Q: How can a binder hold on to a site that mixes exposed hydrophobic side chains with both positive and negative charges?

A: It has to cover the greasy patches while giving a partner to any polar group it takes away from water. That is the problem on 2-amino-4-hydroxy-6-hydroxymethyldihydropteridine pyrophosphokinase, a folate synthesis enzyme, here from Pseudomonadota. Every structure and effect described comes from computational prediction, not measurement.

Q: The target sequence is: MNTAYVALGANLGDPAATVLAAFAALANLPESRVSHSSSLYRTAPVGLTDQPEFVNAVAELETTLAPEALLAALFDIEERFGRIRAEKNGPRTLDLDLLLYNDQFIDLPRLTLPHPRLHLRAFVLQPLAEIAPRLAIPGRGTVAAWLPAVANQGIVRL

The starting design, a 91-residue minibinder, is: QNASAEELARFIEYLDLLDLLREYLRKSGNKLDKAAAKYFKEELEKMDASTPEQRRIKREVEELIEKYGDKDGDDDDDDDFEDFVRRWYRQ

In silico complex, binder last:
Amino acid sequence: MNTAYVALGANLGDPAATVLAAFAALANLPESRVSHSSSLYRTAPVGLTDQPEFVNAVAELETTLAPEALLAALFDIEERFGRIRAEKNGPRTLDLDLLLYNDQFIDLPRLTLPHPRLHLRAFVLQPLAEIAPRLAIPGRGTVAAWLPAVANQGIVRL
Amino acid sequence: QNASAEELARFIEYLDLLDLLREYLRKSGNKLDKAAAKYFKEELEKMDASTPEQRRIKREVEELIEKYGDKDGDDDDDDDFEDFVRRWYRQ
Repeated sequence: MNTAYVALGANLGDPAATVLAAFAALANLPESRVSHSSSLYRTAPVGLTDQPEFVNAVAELETTLAPEALLAALFDIEERFGRIRAEKNGPRTLDLDLLLYNDQFIDLPRLTLPHPRLHLRAFVLQPLAEIAPRLAIPGRGTVAAWLPAVANQGIVRL
Repeated sequence: QNASAEELARFIEYLDLLDLLREYLRKSGNKLDKAAAKYFKEELEKMDASTPEQRRIKREVEELIEKYGDKDGDDDDDDDFEDFVRRWYRQ
């Protein structure tokens, strides 16, 4: 049994409903269960100024899926949620990101773990601190130690 | 070093932007199309660099934009660039 952390995000349509439906989809993954789910958080867009606000959360999974199989399953969930506009590269309804898989370092063309930017995002760090307050990021210290560095990012627990 | 949390947050924010610019250039073959050049120029203007480390990052962003900046008449690939930035910050 392996422990994985997955970030969930949505900012189109009804984003809170989307994130809740995504938790249910994660609970239906093969060889897996959701062991903890965070609260939902409303977050300001980072980097893009004209995007709607996001709803974000984090899930802790217990799984026997290998990291690449888990990533593929997350991609399949995203595809089922689709895109708001079906035209060329329309924005996704749901974003799922694999953050950590046990304490492993993984460096493959389509998968880098620990996720290279998780410690730079309040919308990841705050929900992680909620469900795993002592969590260490391999090679980077604890989630809690990084929270002050992202304090300038707007985030409200729902 | 007695850097404030605010100084650390700015340093991290500016380093994140520099890494985004570097990765976009790597994937695009060292090309900043019109949408990308506009985005990075606007973000550069917002940078309030007050420490030597922050100023170094700001300078590197300036130099990359100047070296690879957009040309008149580029194809419109705004959606591809916007998706790249969205993915970068939502990962």

Mutations are all in the binder, each made on and compared with the working design, the best so far. What does Y89A do in helix 4?

A: It is expected to reduce affinity. The binder's Tyr89 lies against target Val46, Gly47 and Arg121, with a backbone hydrogen bond to that arginine. With alanine the binder cannot be placed reliably, which suggests the ring helps seat it. Tyrosine stays.

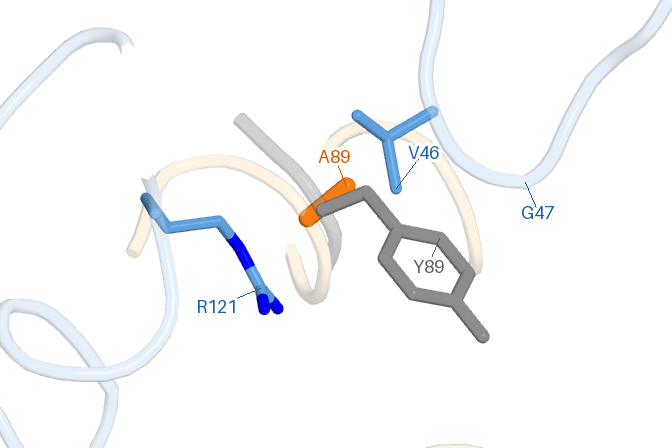
Y89A overlaid on the earlier pose, with the old side chain gray, the new one orange, and target Val46, Gly47 and Arg121 blue. Dashes in these pictures mark polar contacts in a single prediction; the text counts only contacts that most of the models share.

Q: What about R87H, in the same helix?

A: This is expected to be a stronger binder, and it becomes the working design. The binder's Arg87 puts a positive charge near target Arg92, whereas histidine only grazes that residue. Being mostly neutral, it probably relieves the repulsion.

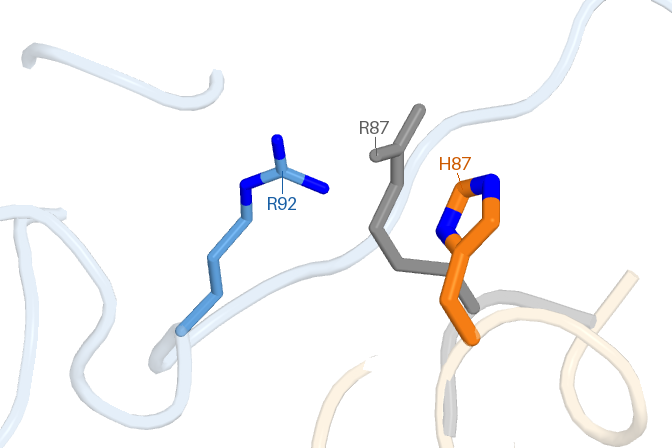
R87H beside target Arg92.

Q: And Y89P?

A: Affinity is expected to fall sharply, so it is dropped. No dependable pose emerges to replace the tyrosine's contacts with target Val46, Gly47 and Arg121. Like alanine, proline lacks the aromatic ring, and it may also distort the helix.

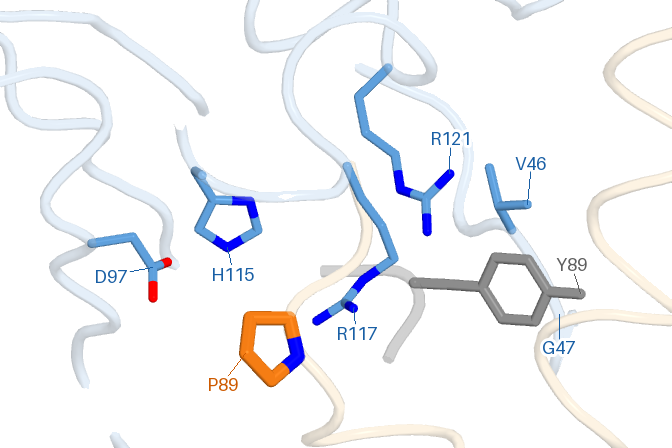
Y89P overlaid on the earlier pose, near target Val46, Gly47 and Arg121.

Q: How does V85M/R86E fare, also in helix 4?

A: It is expected to be a much weaker binder and is set aside. Beforehand, binder Val85 touches target Gly47 and Leu48, while binder Arg86 hydrogen-bonds to target Gln51. Afterward the binder's placement is uncertain, and neither mutation can be blamed alone.

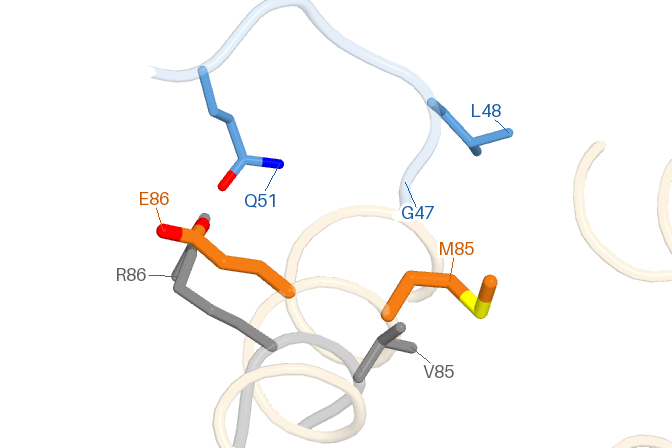
V85M/R86E with target Gly47, Leu48 and Gln51.

Q: What of E82G, a turn earlier?

A: Expected affinity is about the same. The binder's Glu82 rests against target Leu48, which glycine hardly reaches, so that contact seems dispensable. The working design keeps glutamate.

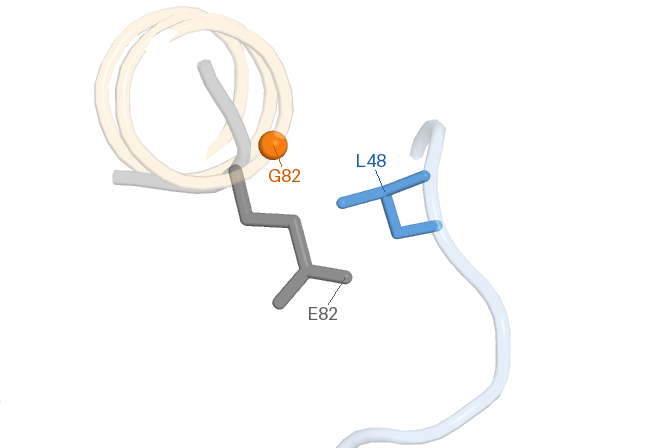
E82G beside target Leu48.

Q: What does R86D do?

A: It is expected to enhance affinity and is carried forward. In place of arginine's hydrogen bond to target Gln51, aspartate nestles against target Gly47 and Thr49, hydrogen-bonding to the backbone of Leu48 and Thr49 and to the Thr49 side chain. A short carboxylate suits backbone amides and a hydroxyl, which may explain the gain. Elsewhere, binder Phe81 meets target Leu48, while binder Trp88 loses its backbone bond to target Arg117 and binder Tyr89 leaves target Gly47.

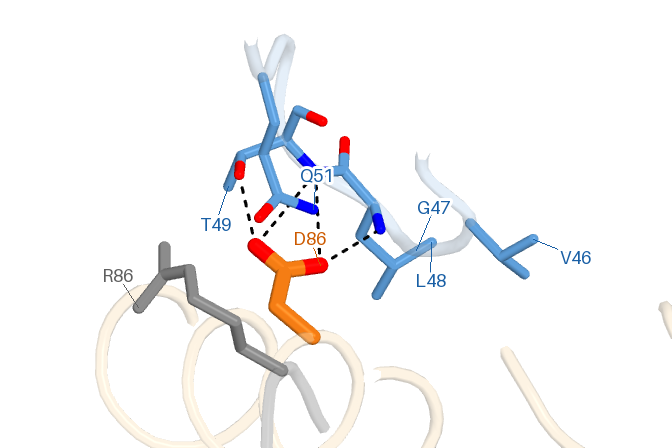
R86D with target Gly47, Leu48, Thr49 and Gln51.

Q: And D80R, further back in helix 4?

A: Little change in affinity is expected, and it is not kept. Neither side chain engages the target consistently. New contacts elsewhere, from binder Ala9 to target Ala149 and from the backbone of binder Gln91 to target Arg117, bring no evident benefit.

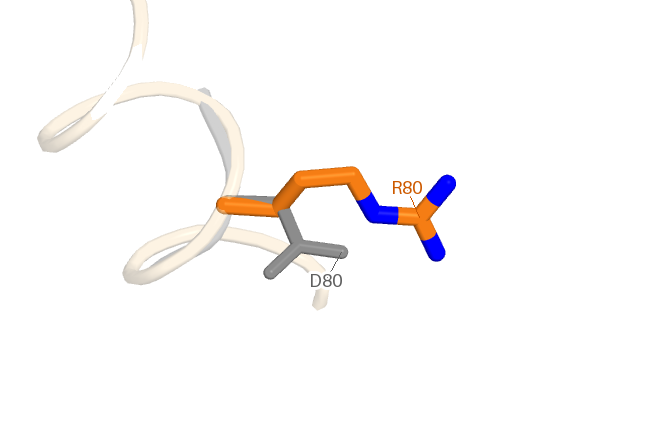
D80R, with no target residue close enough to draw.

Q: What happens with L8F/Y39Q, in helices 1 and 2?

A: The pair is expected to reduce affinity greatly and is discarded. Binder Leu8 and Tyr39 cover target Ala149 and Leu48 respectively, and the mutated design has no trustworthy pose. Phenylalanine could crowd the first spot, or glutamine could leave the second exposed, but the effects cannot be separated.

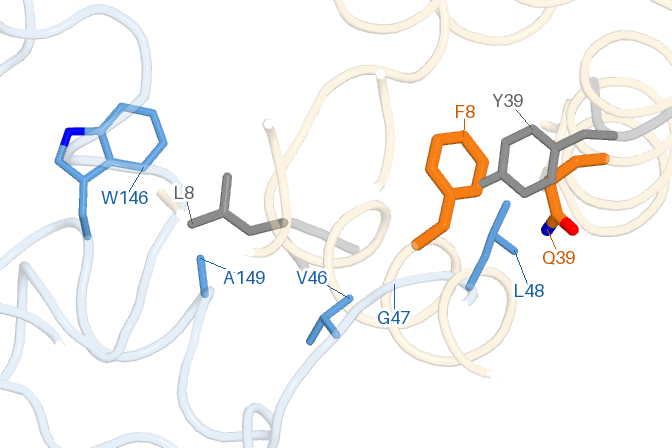
L8F/Y39Q overlaid on the earlier pose, near target Leu48, Trp146 and Ala149.

Q: How about D75E, in a binder loop?

A: Predicted affinity holds steady. The charge is conserved and neither residue makes lasting contact with the target. Aspartate remains.

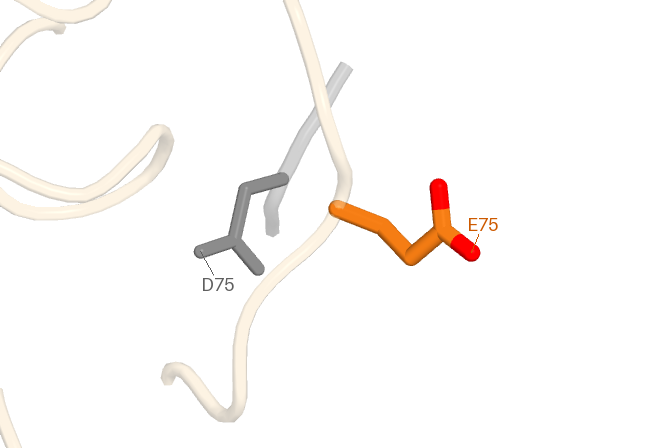
D75E, with no target residue near enough to show.

Q: And R90F, at the end of helix 4?

A: A far weaker binder is expected, so arginine stays. Both side chains lie against target Phe54, but only arginine forms a salt bridge with target Asp95. A purely hydrophobic ring probably suits this partly acidic spot poorly.

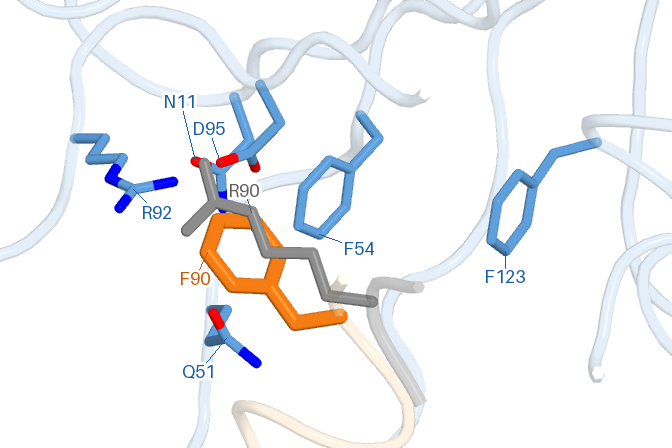
R90F with target Phe54, Arg92, Asp95 and Phe123.

Q: What does A9Q/I12V do in helix 1?

A: Together they are expected to enhance affinity, and both enter the working design. Binder Ala9 only brushes target Ala149 and Asn152, whereas glutamine settles against both and hydrogen-bonds to the backbone of target Pro148. Valine retains isoleucine's contacts with target Leu120, Trp146 and Ala149. Glutamine's reach is a plausible cause, though neither mutation is isolated. The gain comes despite binder Arg90 losing its salt bridge to target Asp95.

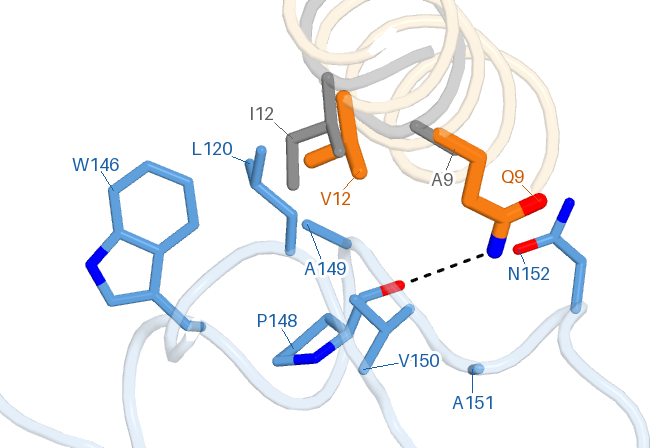
A9Q/I12V with target Leu120, Trp146, Pro148, Ala149 and Asn152.

Q: What about W88F, in helix 4?

A: This design is expected to be a weaker binder and is not adopted. Phenylalanine preserves tryptophan's contact with target Arg117 and its backbone bond to target Arg121. Binder Leu15 even gains target Leu120, and binder Arg90 regains its salt bridge. The contacts do not explain the loss.

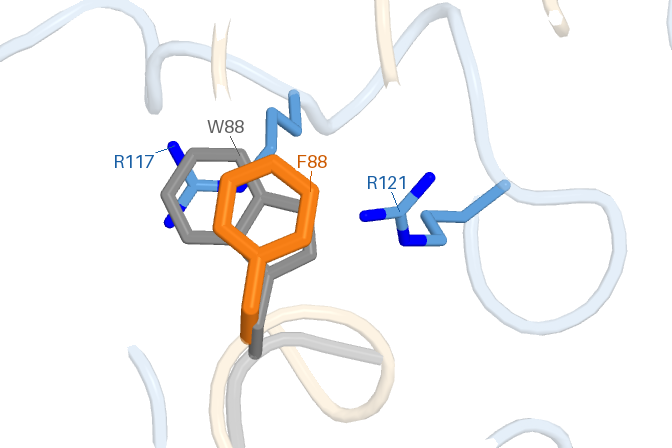
W88F with target Arg117 and Arg121.

Q: And D19S, in helix 1?

A: Affinity is expected to be essentially unchanged, so the working design stands. Binder Asp19 just skims target Leu120, and serine has no regular partner. The bridge from binder Arg90 to target Asp95 returns, again without an overall gain.

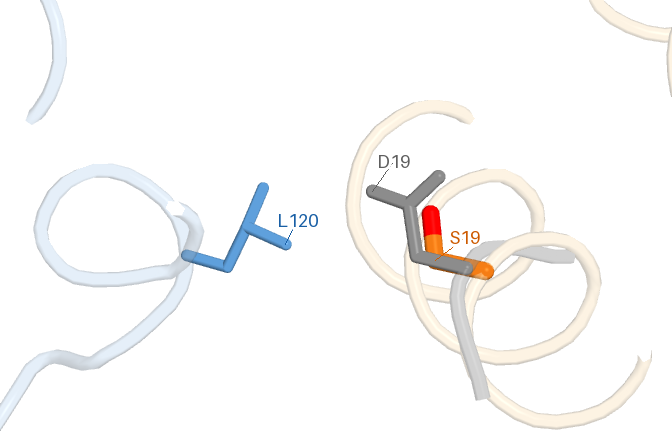
D19S near target Leu120.

Q: How does D19E/Q91H fare?

A: It is expected to be a stronger binder, and both mutations are kept. At the binder's tail, Gln91 hydrogen-bonds to target Arg117 and, through its backbone, to target Arg121. Histidine instead lies against target Asp95 and Asp97, with a hydrogen bond to Asp97 and a backbone bond to target His115. Imidazole can donate a hydrogen bond and may become protonated beside acids. Binder Glu19 makes no persistent contact, so histidine is the likelier contributor, though it is not tested alone.

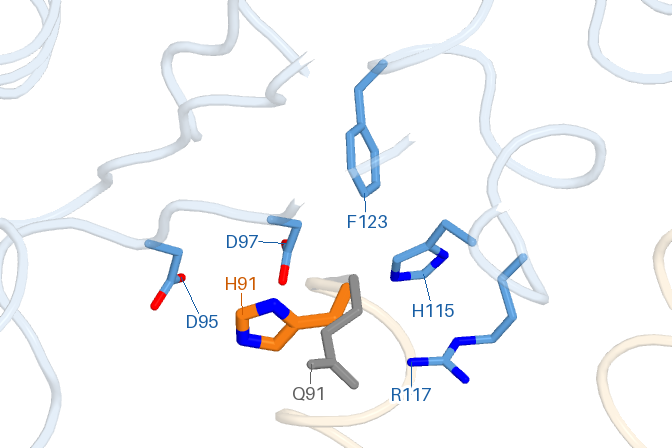
Q91H with target Asp95, Asp97, His115 and Arg117.

Q: What of E43Q/W88F, in helices 2 and 4?

A: Reduced affinity is expected, and neither is retained. Binder position 43 has no stable target partner either way. Phenylalanine again keeps the contacts with target Arg117 and Arg121, while binder Leu15 gains target Leu120 and binder Tyr89 gains a backbone bond to target Arg121. The outcome matches W88F alone, which points to that mutation.

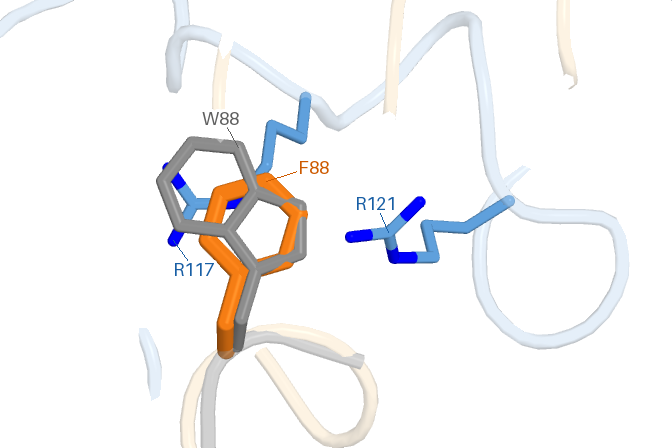
W88F beside target Arg117 and Arg121.

Q: And D16E, in helix 1?

A: It is expected to reduce affinity, so aspartate stays. Either acid touches target Leu120 and forms a salt bridge with target Arg121, and binder His91 adds a backbone bond to target Arg117. The longer side chain may cost more to hold in place, but the contacts reveal no cause.

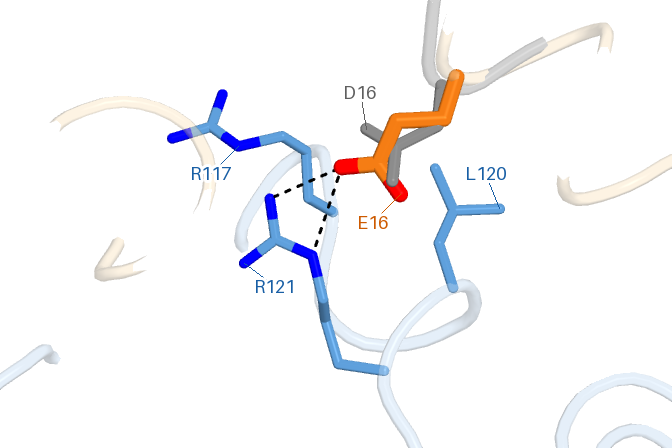
D16E with target Arg117, Leu120 and Arg121.

Q: What does Q9Y do in that helix?

A: A comparable binder is expected, and glutamine remains. Tyrosine gives up the hydrogen bond to target Pro148 but reaches target Ala151 as well as Ala149 and Asn152. Binder Leu8 gains target Pro148 while binder Val12 loses target Trp146, so the trades may cancel.

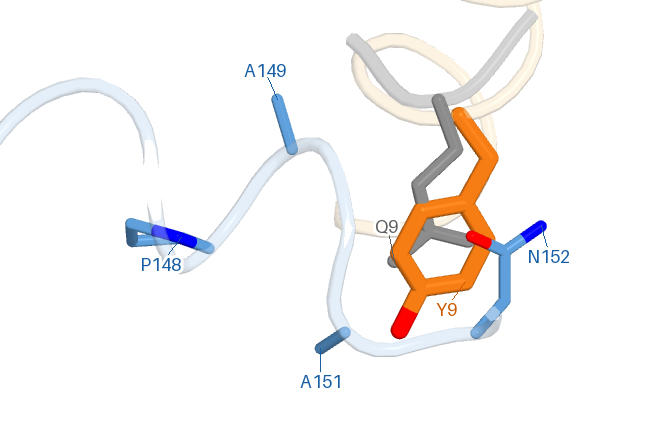
Q9Y with target Pro148, Ala149, Ala151 and Asn152.

Q: How about E43Q/V85L?

A: Expected binding is weaker, and the pair is dropped. Binder position 43 again has no steady partner. Binder Val85 sits against target Leu48, which leucine scarcely meets. Binder Phe81 and Glu82 also lose that residue, and Glu82 loses target Thr49. New links from binder Leu15, Asp86 and Trp88 to target Leu120, Gln51 and Arg117 respectively do not compensate. Extra bulk may shift helix 4, although V85L is not isolated.

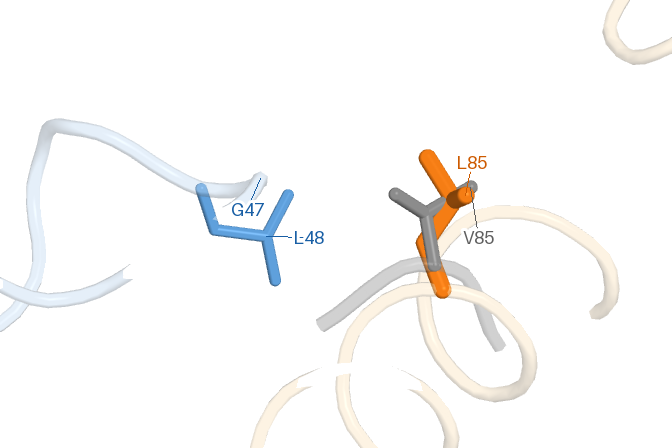
V85L with target Gly47 and Leu48.

Q: Which design comes out best overall?

A: The one carrying A9Q/I12V/D19E/R86D/R87H/Q91H. It is expected to be a much stronger binder than the start, and its interface is predicted with confidence.

Its sequence is: QNASAEELQRFVEYLDLLELLREYLRKSGNKLDKAAAKYFKEELEKMDASTPEQRRIKREVEELIEKYGDKDGDDDDDDDFEDFVDHWYRH

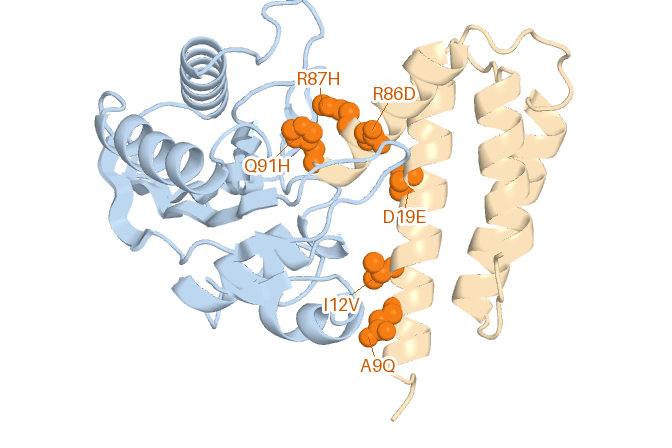
The final complex, with the target pale blue, the binder pale orange and side chains that differ from the start as orange spheres.

Q: So what does this target want from a binder?

A: Along the target loop from Val46 to Gln51, the predictions favor aspartate at binder position 86 for hydrogen bonding and the ring of binder Tyr89 over Val46. Binder Tyr39, Phe81 and a compact Val85 cover target Leu48. Nearby in the binder, they favor tryptophan at 88, arginine at 90, histidine over arginine at 87, and probably histidine at 91, facing target Asp95 and Asp97.

On binder helix 1, they favor the short acid Asp16 against target Arg121. Aliphatic residues at binder positions 8 and 12 cover the target's Leu120, Trp146 and Ala149 patch, with glutamine or tyrosine serving about equally at 9.

The binder changes they disfavor are alanine or proline at 89, phenylalanine at 88 or 90, and glutamate at 16. Larger residues at 85 and the L8F/Y39Q combination also look unfavorable, though that evidence comes only from paired mutations.